# Editing a nanobody against dTDP-4-dehydrorhamnose 3,5-epimerase

The target is dTDP-4-dehydrorhamnose 3,5-epimerase from the FCB group.

Target sequence: MDGVRLLELVRVPDSRGSFLELFRMKWLEDLFTDQVQVNCSISRAGVLRGMHYHERQWDLWVPVRGNMNVGLADLRRDSATHGTAVTLRMGGDDPRGLLIPPGVAHGYAALSDIILIYVVNRYYDGTDEFGTAWDDPALGIEWGLKDPLLSERDRDNPGTGW

Starting nanobody, numbered sequentially along the chain: EVQLVESGGGLVQPGGSLRLSCAASGFTVSSYYVAWFRQAPGKEREGVSGILSDEGFTYYADSVKGRFTISSDNAKNTVYLQMNSLRPEDTAVYYCARKLPGSRGRSGEDRFGYWGKGTLVTVSS

Predicted starting complex, target first:
Amino acid sequence: MDGVRLLELVRVPDSRGSFLELFRMKWLEDLFTDQVQVNCSISRAGVLRGMHYHERQWDLWVPVRGNMNVGLADLRRDSATHGTAVTLRMGGDDPRGLLIPPGVAHGYAALSDIILIYVVNRYYDGTDEFGTAWDDPALGIEWGLKDPLLSERDRDNPGTGW
Amino acid sequence: EVQLVESGGGLVQPGGSLRLSCAASGFTVSSYYVAWFRQAPGKEREGVSGILSDEGFTYYADSVKGRFTISSDNAKNTVYLQMNSLRPEDTAVYYCARKLPGSRGRSGEDRFGYWGKGTLVTVSS
């Protein structure tokens, strides 16, 4: 999917646990220049969050605990990958950063209790968050949950309308 | 049916305080972005503050930062705007609005499909 990147991260273990550097602005210096907001999303097993997209904001997702399935859908009409959706497994045991460009709808299904740290390059102001239906048949996303628990807002999203 | 009903407006002296209420029905207030807008006589409607309680997000326009506080009471399904240190330029009709789910396109008020009728706030000596 065009503009979506997986960043390999380095976990340094020892007898007490491990250390993981999650983000440096220098890794993505063309994107993270002046505004950086770091958020923590904690979900119980069975929760589904999404799908959401932005017109301007970039997301870097780093799961630090648990396992989740990530769904992505390219809503950008001028993208070479427009009209495609993908699913990928992510988890804290395989530390990767997922870079998500504007116009790519994104969500996750918590297969276990999860902690997701995500870094964004715009402060929240309520003007750059949109939604599309997590269960739109046109997406073909296999979330891996039987009866996912979603917010009312996430259940209320319209279809993708590729 | 989605409804938003504002209350708490009135006449107050400069430097005073008011708390506006937006009682919501037909949806869970904490699950959606709910915002306050205001319109002064002869001016365009402008965004004041907003909250998405389930995500812990709040927003304040620069003109009200430090003076206004938005909050929600999920048990009462109500959003509040606490307005402190009021100034004559805060005089306006205040509207509560809920963002349309999944809407694309323009920023500002055209992303909001559900509006209250407004409550008048007058700041005057």

All structures and binding outcomes here are computed predictions, and none comes from an experiment.

Round 1. For F27G, E55D and P101K together, the model expects binding to fall. The edits remove a ring from CDR1, shorten an acid in CDR2 and put a flexible, charged residue in CDR3. Neither the starting nanobody nor this variant settles into a reliable pose, so contacts cannot explain the difference. The starting design remains the template, the best design so far.

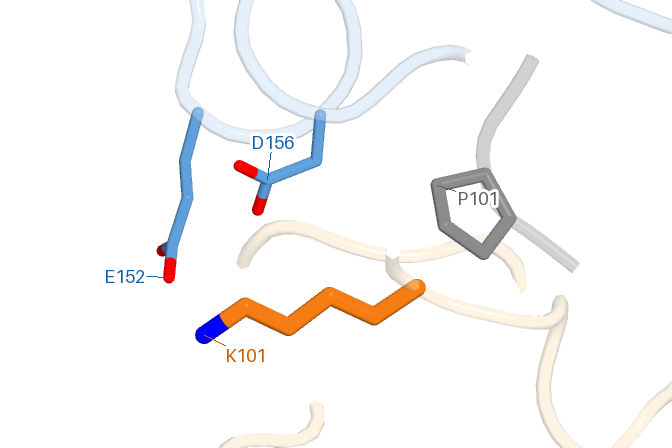
P101K near target E152 and D156, with the old binder laid onto the new pose, the old side chain in gray, the new in orange and target residues in blue. Only one of the repeated predictions is pictured each time, with dashes for its possible hydrogen bonds; the text counts only contacts that most of the models share.

Round 2. For this binder, K99L in CDR3 greatly helps predicted binding. The nanobody now takes a well-defined pose, in which L99 only grazes target G126 and E129. So little contact suggests an indirect benefit: leucine may support the shape of CDR3, or spare the cost of partly burying a charge. K99L enters the template.

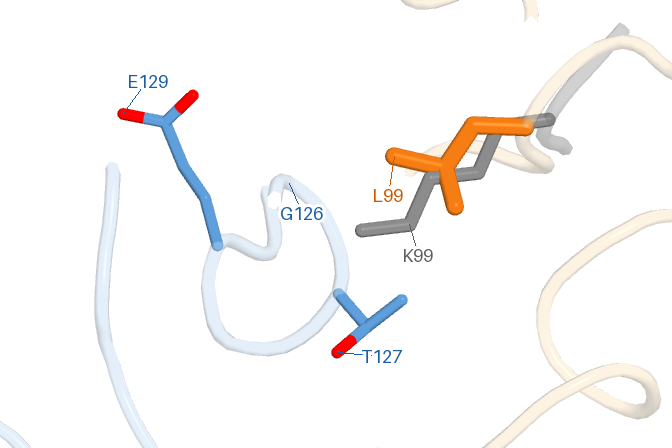
K99L beside target G126, T127 and E129.

Round 3. S31T, Y59F and R104M are evaluated together, and the prediction is strongly unfavorable. In the template, binder S31 hydrogen-bonds to the backbone of target E152 and R153, and binder Y59 rests on target D125. Binder R104 lies against target Y53 and L75 and bonds to the L75 backbone, which a methionine side chain cannot do. The variant has no dependable pose, and no single edit can be blamed. The template stands.

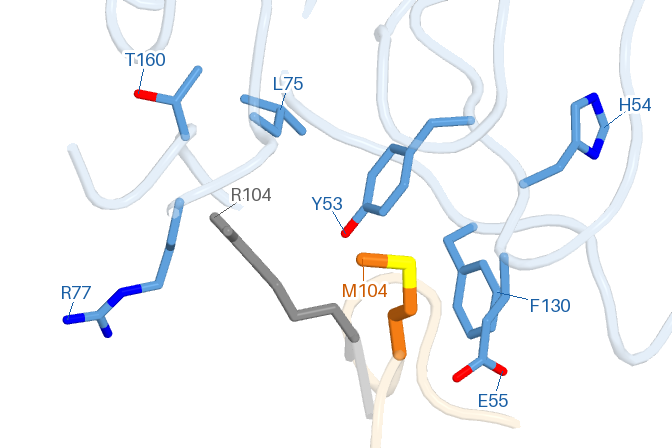
R104M among target Y53, L75, R77 and F130.

Round 4. Note on L52I with R111Q: predicted binding goes down sharply. Binder L52, in CDR2, has only marginal contact, but R111, in CDR3, hydrogen-bonds to the backbone of target T127 and E129 and leans on F130. Glutamine is shorter and uncharged, so it may serve this acidic loop poorly, though the branched isoleucine could also contribute. The pose becomes uncertain, and both edits are dropped.

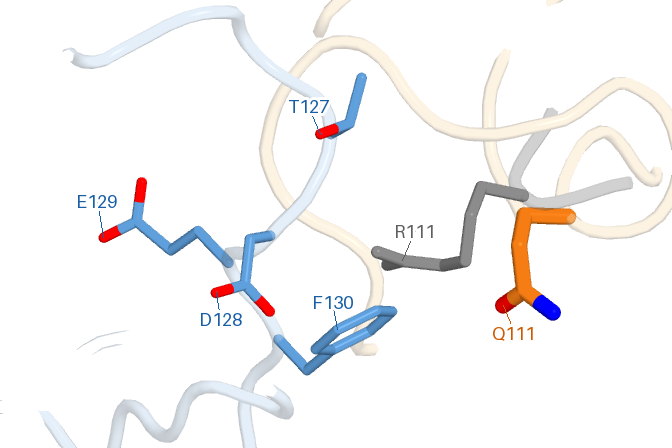
R111Q by target T127, D128, E129 and F130.

Round 5. For R104H with R111E, the model expects binding to fall. The pose shifts: binder H104 leaves target Y53 and L75 for E129, F130, G131, R153 and N157. Binder E111 holds no lasting contact, plausibly because the acidic loop repels it. Despite new packing elsewhere, binder S31 loses its backbone partners and Y33 comes away from target Y124. The template is unchanged.

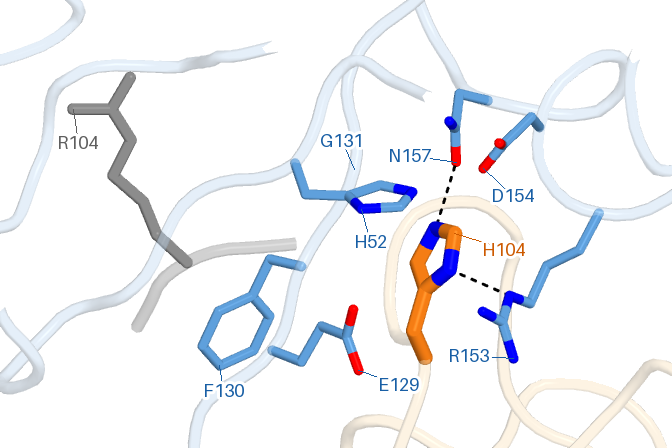
R104H near target E129, F130, G131, R153 and N157, with the old binder laid onto the new pose.

Round 6. For this binder, Y59W severely hinders predicted binding. The CDR2 tyrosine sits against target D125, and with tryptophan no trustworthy pose emerges. The larger ring may be hard to accommodate among this template's other residues, but there are no new contacts to check that against. The template keeps Y59.

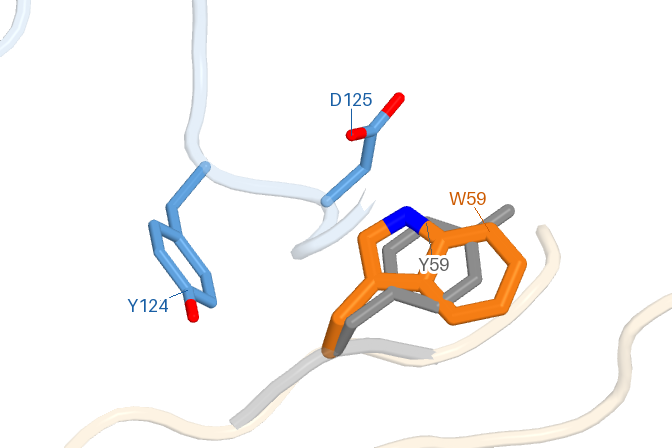
Y59W near target Y124 and D125, with the variant laid onto the earlier design's pose.

Round 7. T28N, E55Y and P101N are evaluated as a set, and the computed verdict is unfavorable. Binder N28 retains the threonine's hydrogen bonds to target E152. Binder N101 trades packing on target P158 for bonds to G131, D156 and N157. However, binder E55Y gives up a salt bridge to target R49 in exchange for packing on Y124, and the bonds from binder S31 disappear. These losses may outweigh the gains, and none of the edits is kept.

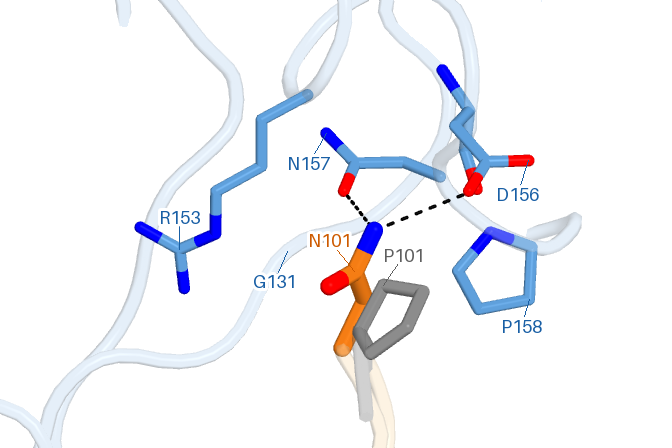
P101N among target G131, D156, N157 and P158.

Round 8. Note on Y32F: predicted binding goes down. This CDR1 tyrosine lies along the target helix, touching E152, R153 and D156 and hydrogen-bonding to D156. Phenylalanine still covers E152 and R153 but loses D156. Since only a hydroxyl has been removed, its bond to that acid is the likely source of tyrosine's advantage. Y32 stays.

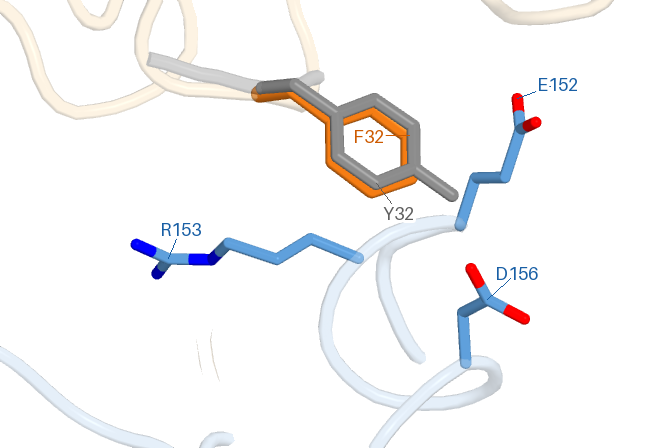
Y32F against target E152, R153 and D156.

Round 9. For F57M, S103G and R106K together, the model expects binding to rise. In CDR2, M57 keeps the phenylalanine's contact with target Y124 and lets go of N39. In CDR3, positions 103 and 106 only skim the target before and after, while binder R104 stops packing on target Y53. The contacts do not account for the gain, and the credit cannot be divided. All three edits join the template.

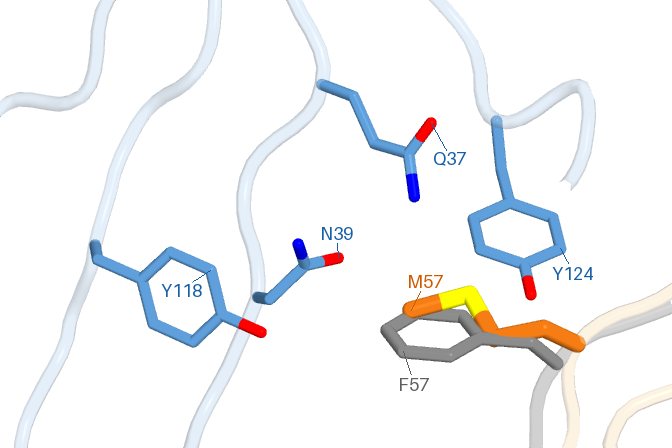
F57M near target N39 and Y124.

Round 10. For this binder, S31Q with G105F hinders predicted binding. Binder Q31 touches target S151 and E152 and bonds to the E152 backbone, but loses the serine's bond to the R153 backbone. In CDR3, F105 keeps the glycine's backbone bond to target E55, and its ring finds no partner. A short side chain may fit the helix better, or the loop may need glycine's flexibility. Neither edit is retained.

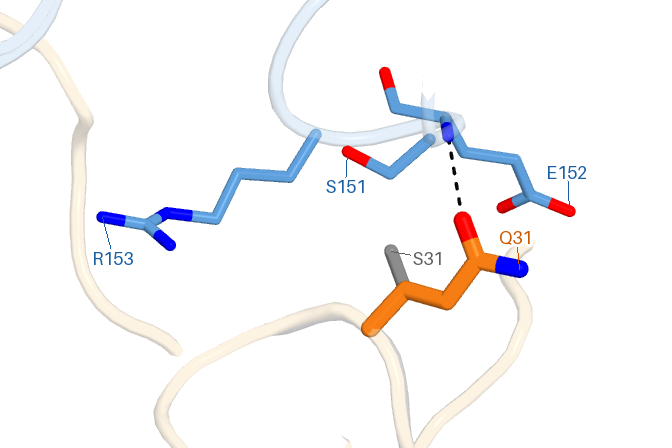
S31Q beside target S151, E152 and R153.

Round 11. Y59W and P101S are evaluated together, and the prediction is favorable. Binder S101 leaves the proline's place on target P158 and hydrogen-bonds to D156, a natural partner for a hydroxyl. The backbone bond to target G131 passes from binder position 101 to G102, and binder R104 gains the backbone of target T160. Binder Y33 and G105 lose their bonds to target D125 and E55, respectively. Binder W59 gives up D125 and merely brushes target Y124. Tryptophan was very costly in round 6, so its effect seems to depend on the surrounding sequence. Both edits enter the template.

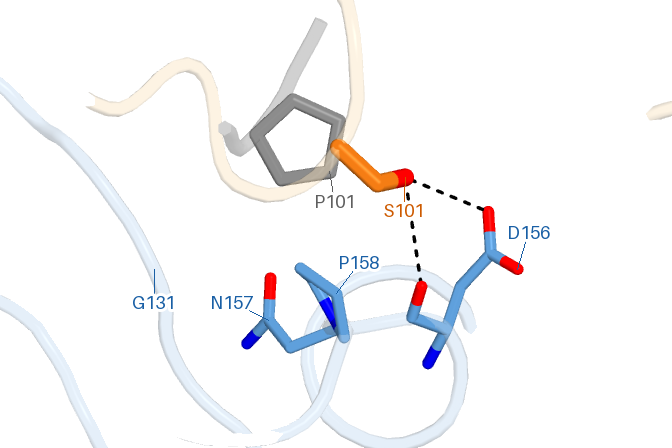
P101S near target G131, D156, N157 and P158.

Round 12. Note on F27L: predicted binding goes down steeply. Either residue makes only glancing contact with target E152, yet after the edit binder Y32 stops packing on target D156 and S101 loses D156 altogether. New contacts with target E152 and D125 do not compensate. The phenylalanine probably braces CDR1 from within, helping to position the residues that meet the helix. F27 stays.

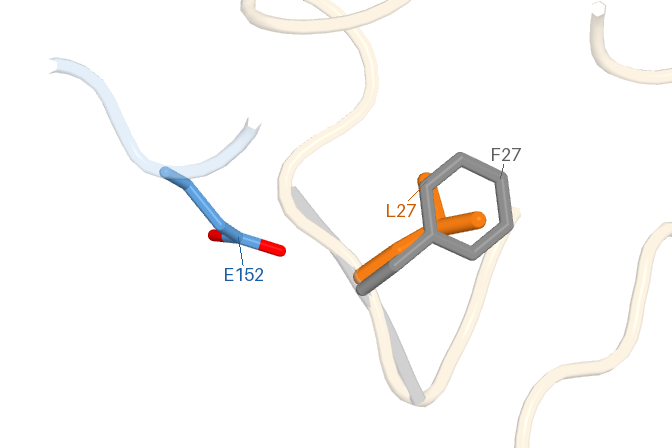
F27L near target E152.

Round 13. For L99K with S101P, the model expects binding to fall a long way. Both edits restore starting residues. Binder K99 makes new hydrogen bonds to the backbone of target G126 and E129, but P101 touches target D156 without bonding to it, and binder F112 comes off target T127. As in round 2, the design with leucine fares better, although proline may share the blame here. The template keeps L99 and S101.

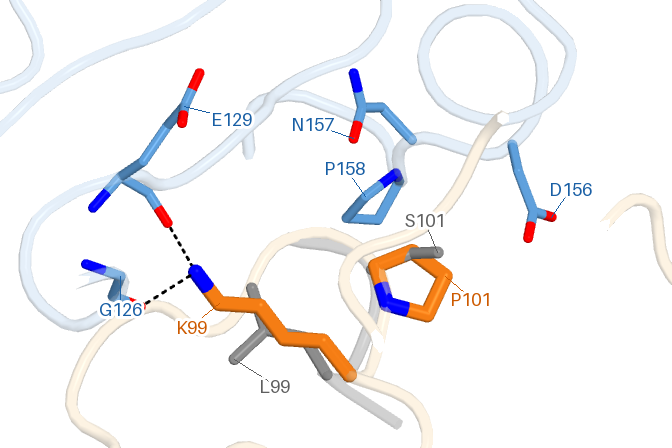
S101P and L99K near target G126, E129 and D156.

Round 14. For this binder, G103F greatly hinders predicted binding. The added ring makes no more than the glycine's faint contact with target F130. Binder R104 regains target Y53 but loses the T160 backbone, and binder F112 leaves target T127. A bulky residue here seems to disturb CDR3 while adding little useful surface. G103 is retained.

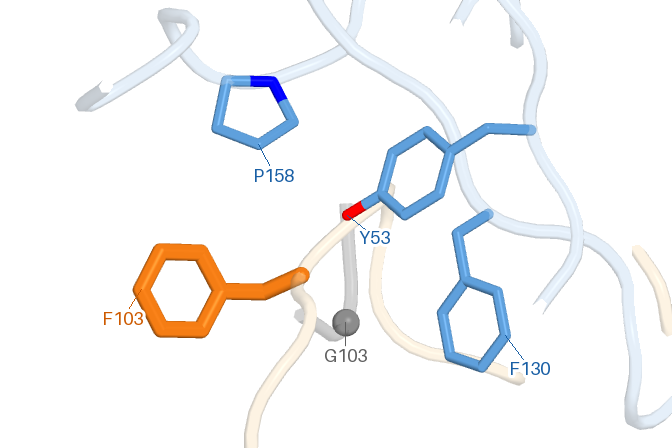
G103F near target Y53, F130 and P158.

Round 15. Y32E and R111Y are evaluated together, and the computed call is strongly unfavorable. The first replaces the ring lying on target E152, R153 and D156 with an acid, which E152 and D156 would probably repel. The second removes the arginine that bonds to the backbone of target T127 and E129. No reliable pose remains, and either edit could be responsible. Both are discarded.

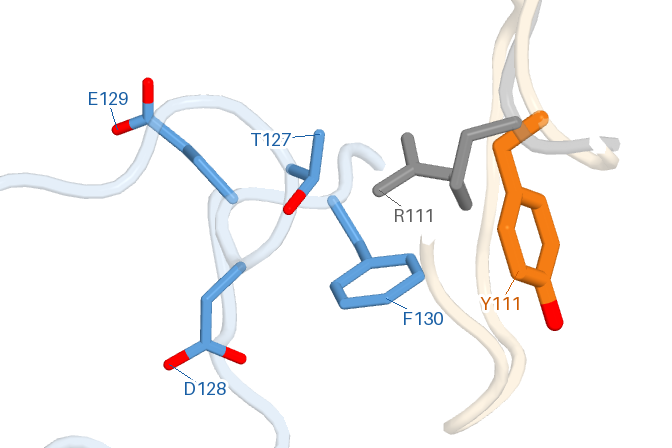
R111Y by target T127, E129 and F130, with the variant laid onto the earlier design's pose.

Round 16. Note on Y32A: predicted binding goes down heavily. Alanine has neither the ring that covers target E152 and R153 nor the hydroxyl that reaches D156, and the model can no longer place the nanobody with confidence. The milder loss with phenylalanine in round 8, though on an earlier template, suggests that both parts of the tyrosine contribute. The template keeps Y32.

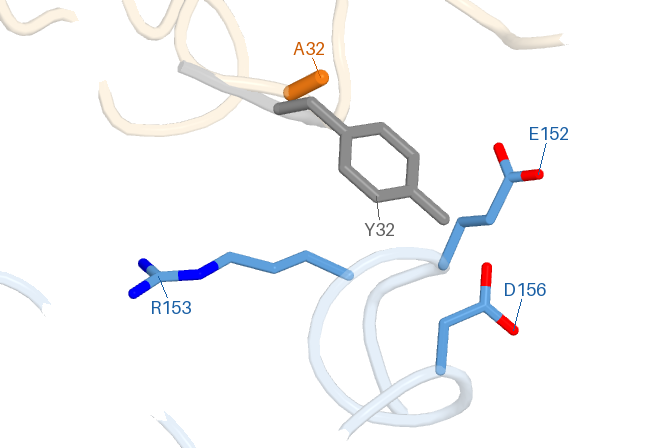
Y32A facing target E152, R153 and D156.

Round 17. For T28S, M57F and K106R together, the model expects binding to fall. Binder S28 preserves the bonds to target E152, F57 recovers target N39 alongside Y124, and R106 remains peripheral. The losses appear elsewhere: binder G102 parts from target G131, and R104 from T160. These may matter more than the bond that binder G105 regains with target E55, but no one edit can be singled out. The template stands.

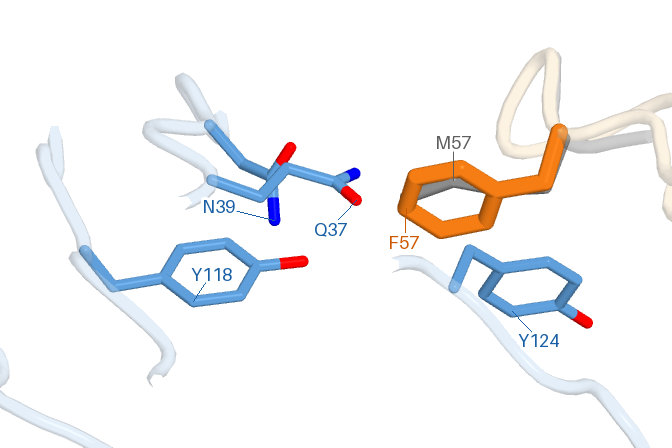
M57F near target N39 and Y124.

Round 18. For this binder, R104G hinders predicted binding. The arginine reaches the backbone of target L75 and T160, whereas glycine is left with slight contact at target Y53 and F130. Removing the side chain also removes a positive charge close to target R77, but the lost hydrogen bonds appear to be worth more than that relief. R104 stays.

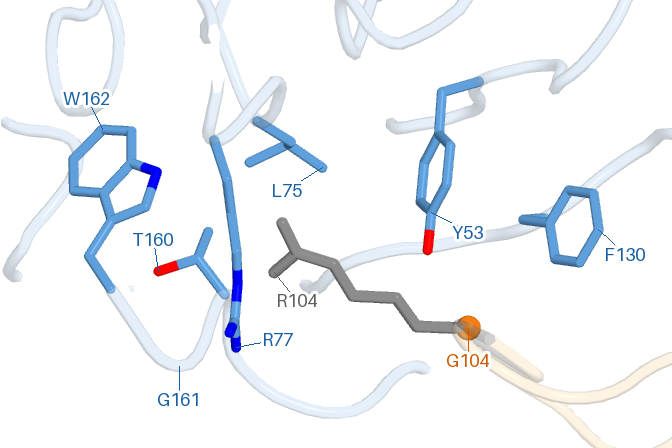
R104G near target Y53, L75, R77, F130 and T160.

The best design overall is the template from round 11, carrying F57M, Y59W, K99L, P101S, S103G and R106K. It has a confidently modelled interface and is predicted to bind far better than the starting nanobody.

Final sequence: EVQLVESGGGLVQPGGSLRLSCAASGFTVSSYYVAWFRQAPGKEREGVSGILSDEGMTWYADSVKGRFTISSDNAKNTVYLQMNSLRPEDTAVYYCARLLSGGRGKSGEDRFGYWGKGTLVTVSS

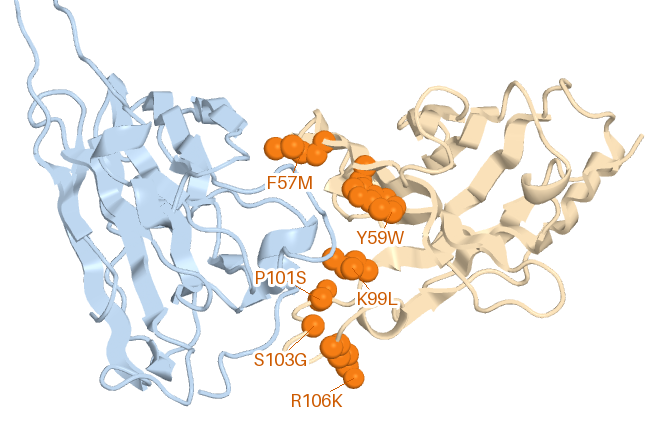
The whole final complex, with the target in pale blue, the binder in pale orange and side chains that differ from the start as orange spheres.

The predictions favor a binder that meets the target helix at E152, R153 and D156 with hydroxyl groups. Binder Y32 has the clearest support, supplying both a ring and a hydrogen bond, with the smaller T28, S31 and S101 around it. Along target residues 127 to 131, the favored design uses R111 to bond to the backbone, F112 to pack on T127 and G102 to pair with G131. Binder R104 provides a long hydrogen-bond donor for the backbone of target L75 and T160. Binder E55 supplies an acid for target R49 and R153, while Y33 and M57 offer packing surface to target Y124. Several of these roles rest on contacts or combined edits alone.

The predictions also favor F27, L99 and G103, which hardly touch the target and probably shape the binder's loops. They argue against a smaller side chain at 27, lysine at 99, bulk at 103, and stripping down Y32 or R104. Less certainly, they discourage acids at 32 and 111, where the target is already acidic. A new contact is not enough in itself, since several variants gain some while loosening their modelled hold on the helix or the target backbone.